User: The target is a chemotaxis phosphatase CheX-like domain-containing protein from Thermodesulfobacteriota.

Target sequence: MDLDLQKQIIDSTQAVFDTMLMMPLTPGMSLAEKVYEFKNSISGMLGFAGEIQGMLTIHCPQEVAFAITSALLGMDVDEVDADVKDTVGEMANMILGGIKDGFTEHGVEINLAVPTVLAGRSYRVSGMDDASWTTVPFYLDEGELLVELKLKAPK

Starting 92-residue minibinder: MILKFKVEDEEFEEALEEFEEEYDLDIDFSDGGSPSLSADEHDVEAPVLGNAAIFKIAGFYLVVVGDEVFLVDEDDEDDVEEVLEYVEEKLQ

The two are predicted to dock like this:
Amino acid sequence: MDLDLQKQIIDSTQAVFDTMLMMPLTPGMSLAEKVYEFKNSISGMLGFAGEIQGMLTIHCPQEVAFAITSALLGMDVDEVDADVKDTVGEMANMILGGIKDGFTEHGVEINLAVPTVLAGRSYRVSGMDDASWTTVPFYLDEGELLVELKLKAPK
Amino acid sequence: MILKFKVEDEEFEEALEEFEEEYDLDIDFSDGGSPSLSADEHDVEAPVLGNAAIFKIAGFYLVVVGDEVFLVDEDDEDDVEEVLEYVEEKLQ
Repeated sequence: MDLDLQKQIIDSTQAVFDTMLMMPLTPGMSLAEKVYEFKNSISGMLGFAGEIQGMLTIHCPQEVAFAITSALLGMDVDEVDADVKDTVGEMANMILGGIKDGFTEHGVEINLAVPTVLAGRSYRVSGMDDASWTTVPFYLDEGELLVELKLKAPK
Repeated sequence: MILKFKVEDEEFEEALEEFEEEYDLDIDFSDGGSPSLSADEHDVEAPVLGNAAIFKIAGFYLVVVGDEVFLVDEDDEDDVEEVLEYVEEKLQ
């Protein structure tokens, strides 16, 4: 598959933040090493299948998740609750939706699952260890979030 | 042993509450069976595979596929393999 996954992640994530949140967002370079451990964070995880199988994950420090939730709902947010968790899950859904559109333009069709959300003071996120992966950091005033795309290796 | 539940089952709610209390977890399920997990002071591995969520917590795998939930001791290797093969089959 001849897709520039870094570009797909950046384009989709930027579009979501520009159109839905109106928040400044600066992409960084793709990471050279996987990040597995997260503290005081919320992670949205969304699997997909079809012509290719994979997983999209967004990892937000809680302060970033609060800022996103506040922007989306128009209210102050200062604790992890159902609204924050739902917002992070919906972010994963919107970002992968944009990536799906890019896949479709290259002749690849996928179907999205529903998001799952993990929040906590200390946790690890792993899975699909044999998959190719691309992780792009994005910088905001409130902190750094990561968007990770894993694609299952072709046989 | 594989413990299998449906998300809406009363037996699952009771089992989940006991699990949550023993390990200090906060696990919520949406109407579609998607889990949200809050874990303090525990290492949680949350591998997600396609349309399934797989959490490894406190020596157990908590596996959610649609509205089906499996709880499997990680040390029961044959049972773990069986559930993971089922997940893989459902994704195809």

How does this design sit on the target?

Model: It has no reliably predicted placement. All the structures and outcomes here are computed, and none has been measured in an experiment.

User: What does the first trial, L37E+V48S, do?

Model: It is predicted to impair binding, so the start stays. Both edits make hydrophobic strand residues polar, which may remove useful packing surface, but neither design is placed reliably enough to tell.

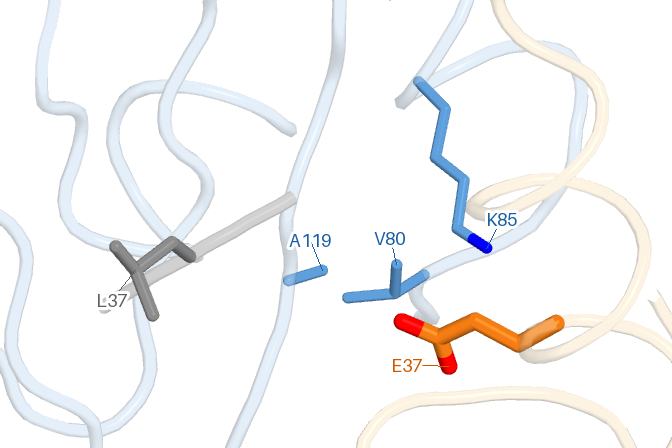
L37E near target V80, K85 and A119, with the old binder overlaid on the new pose, the old side chain gray, the new orange and target residues blue. Here and below, any dashes link polar atoms that lie close in one sampled model; the description keeps to bonds found in a majority of the models.

User: And S38R+V44W?

Model: This is a poorer predicted binder than the start and is dropped. Two strand positions get much bulkier, but the placement remains uncertain, so contacts offer no explanation.

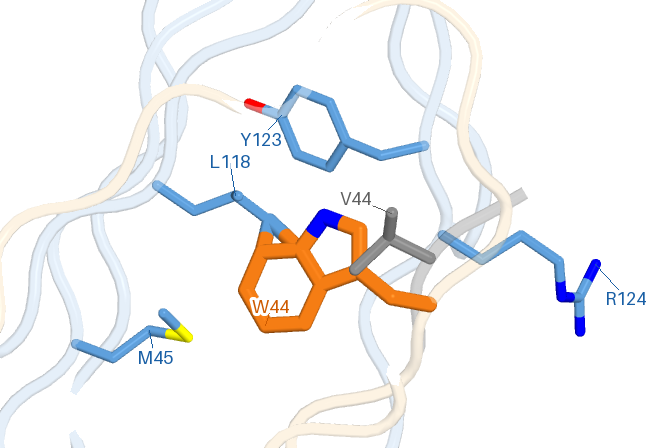
V44W beside target M45, L118, Y123 and R124.

User: What about S38T+P47E?

Model: The modelled interaction gets far stronger, making this the best design so far. A defined pose appears, with binder T38 hydrogen-bonding to target K85 and binder E47 resting against target G127. Proline lacks a backbone NH and often disrupts sheets, so removing it may help strand 4 pair with the target, though either edit could be responsible.

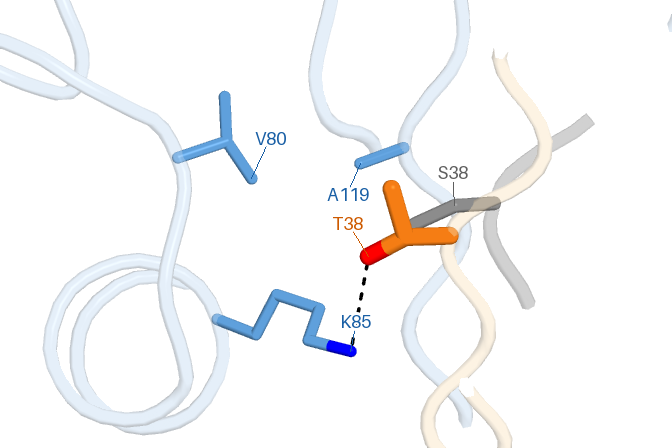
S38T with target V80, K85 and A119.

User: Building on that, E47S+L91I?

Model: Predicted binding is about the same, and neither edit is kept. Binder S47 only grazes target S126 and G127, while I91, in the binder's second helix, brushes target Q53 as leucine did. This suggests that glutamate is not essential at 47.

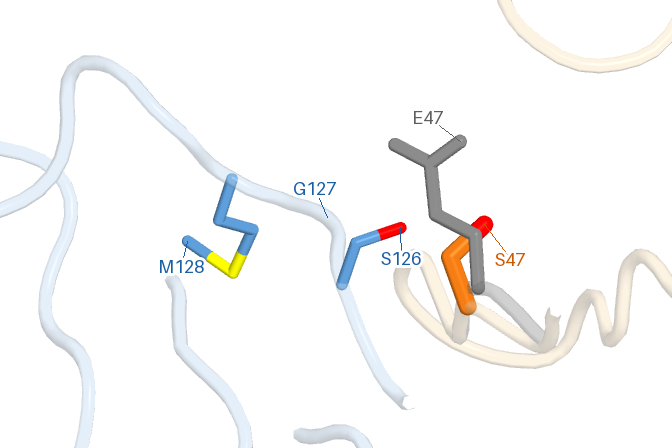
E47S near target S126, G127 and M128.

User: How does S34N+F55V fare?

Model: The modelled interaction hardly changes, so the pair is left out. In strand 3, binder N34 still contacts target V114, but trades serine's hydrogen bond to the P115 backbone for bonds to the V114 backbone and T116. Binder V55 loses phenylalanine's packing against target T116. A gain and a loss may cancel, or both may matter little.

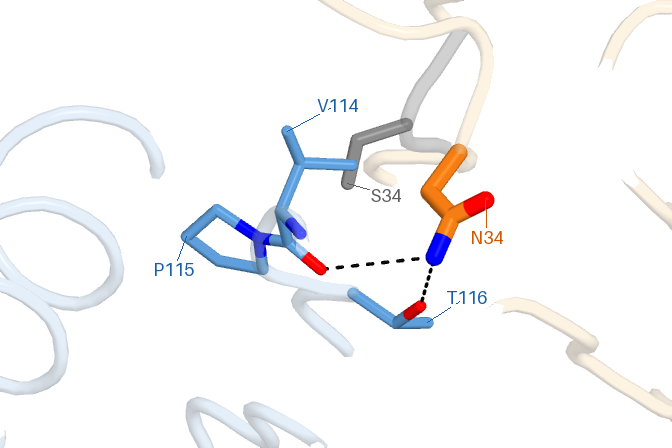
S34N alongside target V114, P115 and T116.

User: What happens with D40L+V48M?

Model: The design is predicted to bind more tightly, and both edits carry forward. Binder loop residue 40, formerly just brushing target G120 and R121, now makes a backbone hydrogen bond to R121, as does binder A39. Binder M48 covers target M45, M55 and T116, like valine before it, and adds backbone pairing with S126. Flexible methionine plausibly suits this largely hydrophobic patch, but the edits' effects cannot be separated.

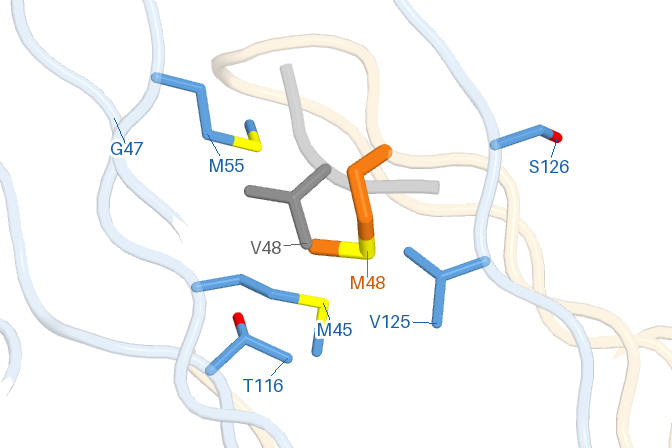
V48M among target M45, M55, T116 and S126.

User: And S30F+M48V?

Model: This is predicted to bind more weakly and is discarded. Binder F30 lies against target V114, P115 and V117, where serine only grazed V114, and binder L49 gains contact with target G127. Binder V48 keeps the backbone bond to target S126 but loses T116. That hints that methionine's reach helps, although F30 could carry its own cost.

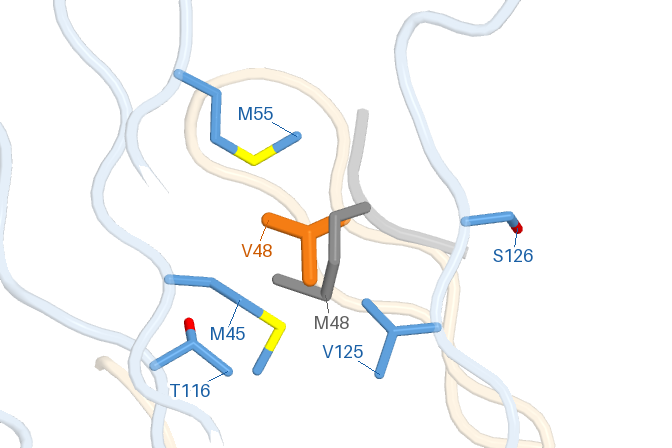
M48V facing target M45, M55, T116 and S126.

User: What does A39S+A46L do?

Model: It is predicted to improve binding and becomes the best design so far. Binder L46 retains backbone pairing with target R124 and S126 and reaches L118, perhaps filling hydrophobic space that alanine left open. Binder S39 pairs with target A119 but loses R121 in this model. Binder T38 gains packing against target A119, and binder D26 swaps its salt bridge with target K85 for a backbone hydrogen bond. Neither edit is tested alone.

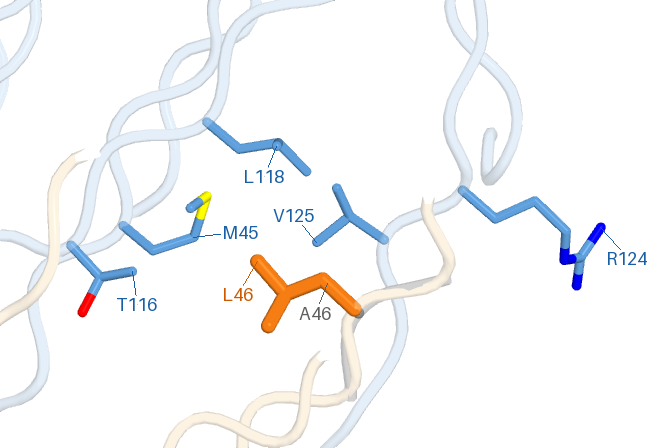
A46L with target M45, L118 and R124.

User: How about D26R+A53Q?

Model: Predicted binding stays about level, so neither is adopted. Binder R26 loses the backbone bond to target K85, a like-charged neighbour, while binder Q53 sits more fully against target T116 than alanine did. Binder S36 also bonds to target K85, and binder E45 settles against target R124. These shifts may offset one another.

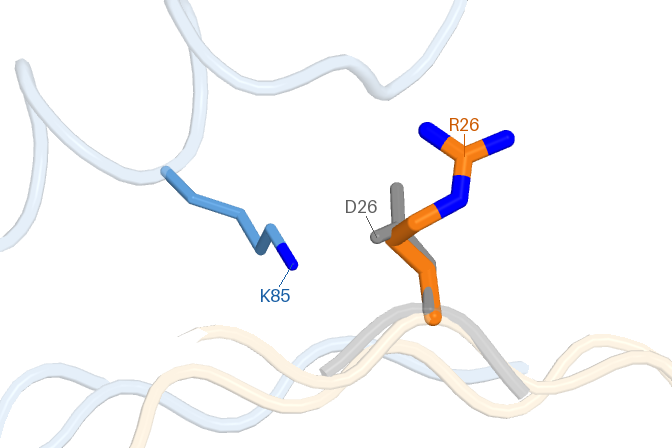
D26R near target K85.

User: What comes of E45D+F55L?

Model: The modelled interaction gets far weaker, and the pair is rejected. Binder D45 contacts target R124 more than glutamate did, but binder L55 loses phenylalanine's light touch on target T116 and L118, and binder D26 loses its bond to target K85. This does not readily explain so large a drop, especially as F55V was tolerated alongside S34N.

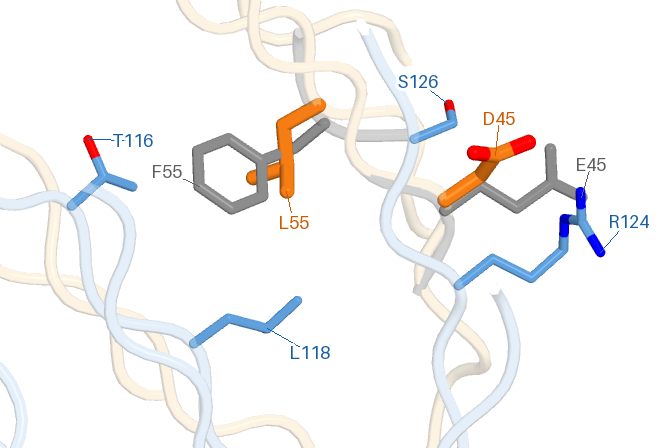
E45D+F55L with target T116, L118, R124 and S126.

User: And F12G+D43P?

Model: This is a better predicted binder and becomes the best design so far. Position 12, in the binder's first helix, has no lasting target contact either way, and binder loop residue P43 skims target S122 as aspartate did. Elsewhere, binder S36 bonds to target K85, and binder L40's backbone bond to target R121 shows up again. Proline might steady the loop, but the edited residues' own contacts do not explain the gain.

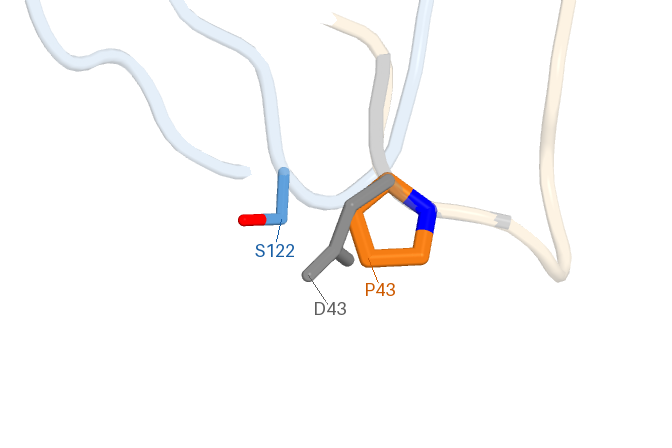
D43P beside target S122.

User: What about G32D+G33Y?

Model: These edits are predicted to impair binding, so the glycines stay. Where neither had a stable contact, binder D32 now meets target V114 and binder Y33 grazes it. Binder D26 and D28 gain salt bridges to target K85, while binder S34 shifts its hydrogen bond from target V114 to P115. Despite the added contacts, the entry to strand 3 may need glycine's backbone freedom.

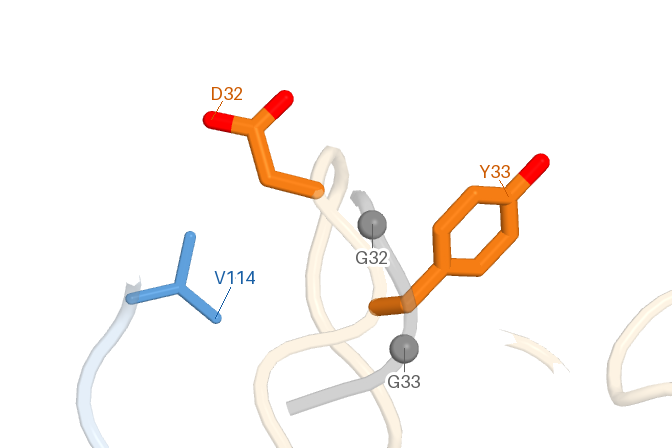
G32D+G33Y near target V114, with the old binder overlaid on the new pose.

User: How does L37I+V44E turn out?

Model: It is a far poorer predicted binder and is dropped. Binder L37 had paired with the backbone of target V117 and A119, and binder V44 with that of target S122 and R124, both side chains meeting target L118. Now no reliable pose remains. A charge beside L118 could be costly, and isoleucine's branching could fit poorly, but the trial cannot distinguish these.

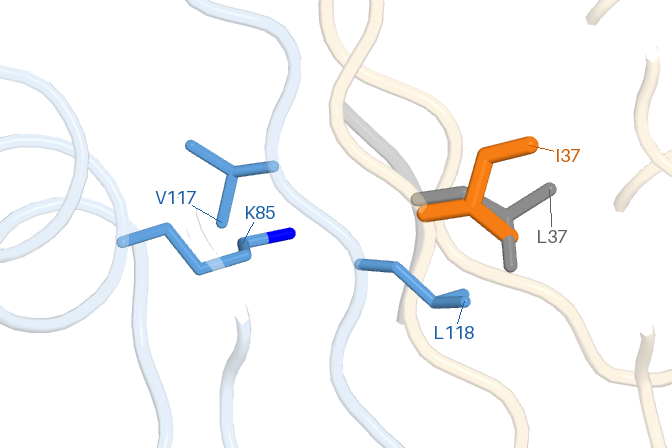
L37I with target K85, V117 and L118.

User: And K4R+E85D?

Model: Predicted binding is essentially unchanged, and the edits are not retained. Both preserve charge, and neither binder position, in strand 1 and helix 2, engages the target steadily before or after.

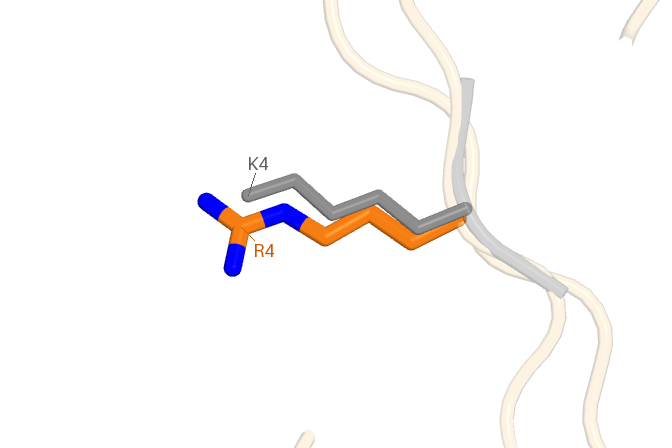
K4R, with no target residue close enough to draw.

User: What does L49K+F60Y do?

Model: The modelled interaction is much the same, so the best design so far stands. These positions in binder strands 4 and 6 make no persistent target contact in either version, which probably explains their tolerance.

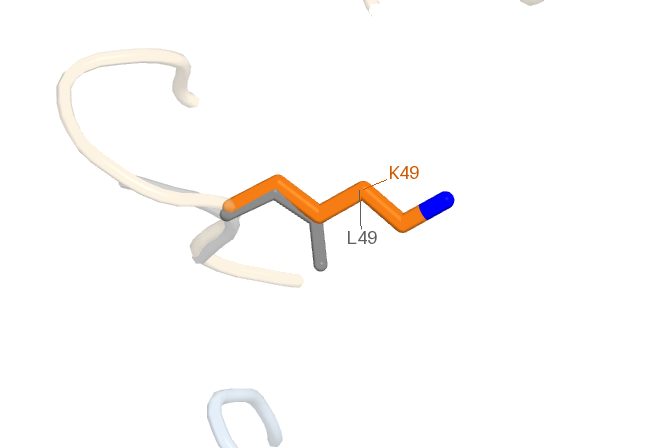
L49K, with no target residue near enough to show.

User: Which design is best overall?

Model: It carries S38T+P47E, D40L+V48M, A39S+A46L and F12G+D43P. It is predicted to bind far more tightly than the start, with a confidently modelled interface.

Final sequence: MILKFKVEDEEGEEALEEFEEEYDLDIDFSDGGSPSLTSLEHPVELEMLGNAAIFKIAGFYLVVVGDEVFLVDEDDEDDVEEVLEYVEEKLQ

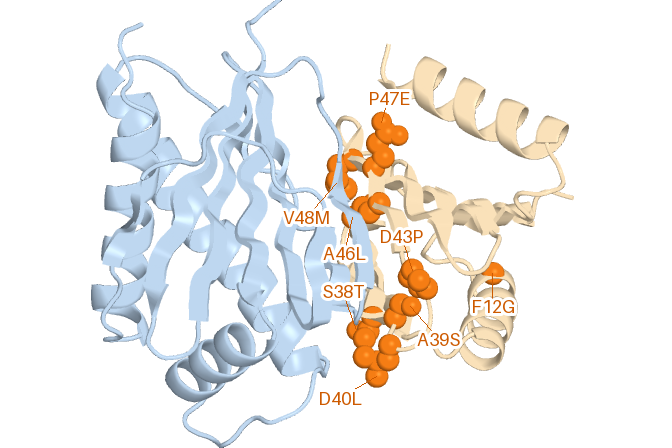
The final complex, with the target pale blue, the binder pale orange and side chains that differ from the start as orange spheres.

User: So what does this target want from a binder?

Model: The predictions favor two binder strands pairing with the target's backbone. In strand 3, binder P35, L37 and S39 run along target V117, A119 and R121. In strand 4, binder V44, L46 and M48 run along target S122, R124 and S126.

They also favor hydrophobic side chains on those strands: binder L37, V44 and L46 around target L118, and binder M48 over target M45, M55 and T116. Small hydroxyl-bearing residues supply hydrogen bonds, from binder S36 and T38 to target K85 and from binder S34 to the backbone of target V114. Binder position 47 seems less demanding, and its glutamate even lies near the like-charged target D129.

Because the edits came in pairs, individual preferences remain inferences. With that caution, the predictions argue against charge at binder 37 or 44, great bulk at 44, proline at 47, a small polar residue at 48, and replacing both glycines at 32 and 33 with larger residues.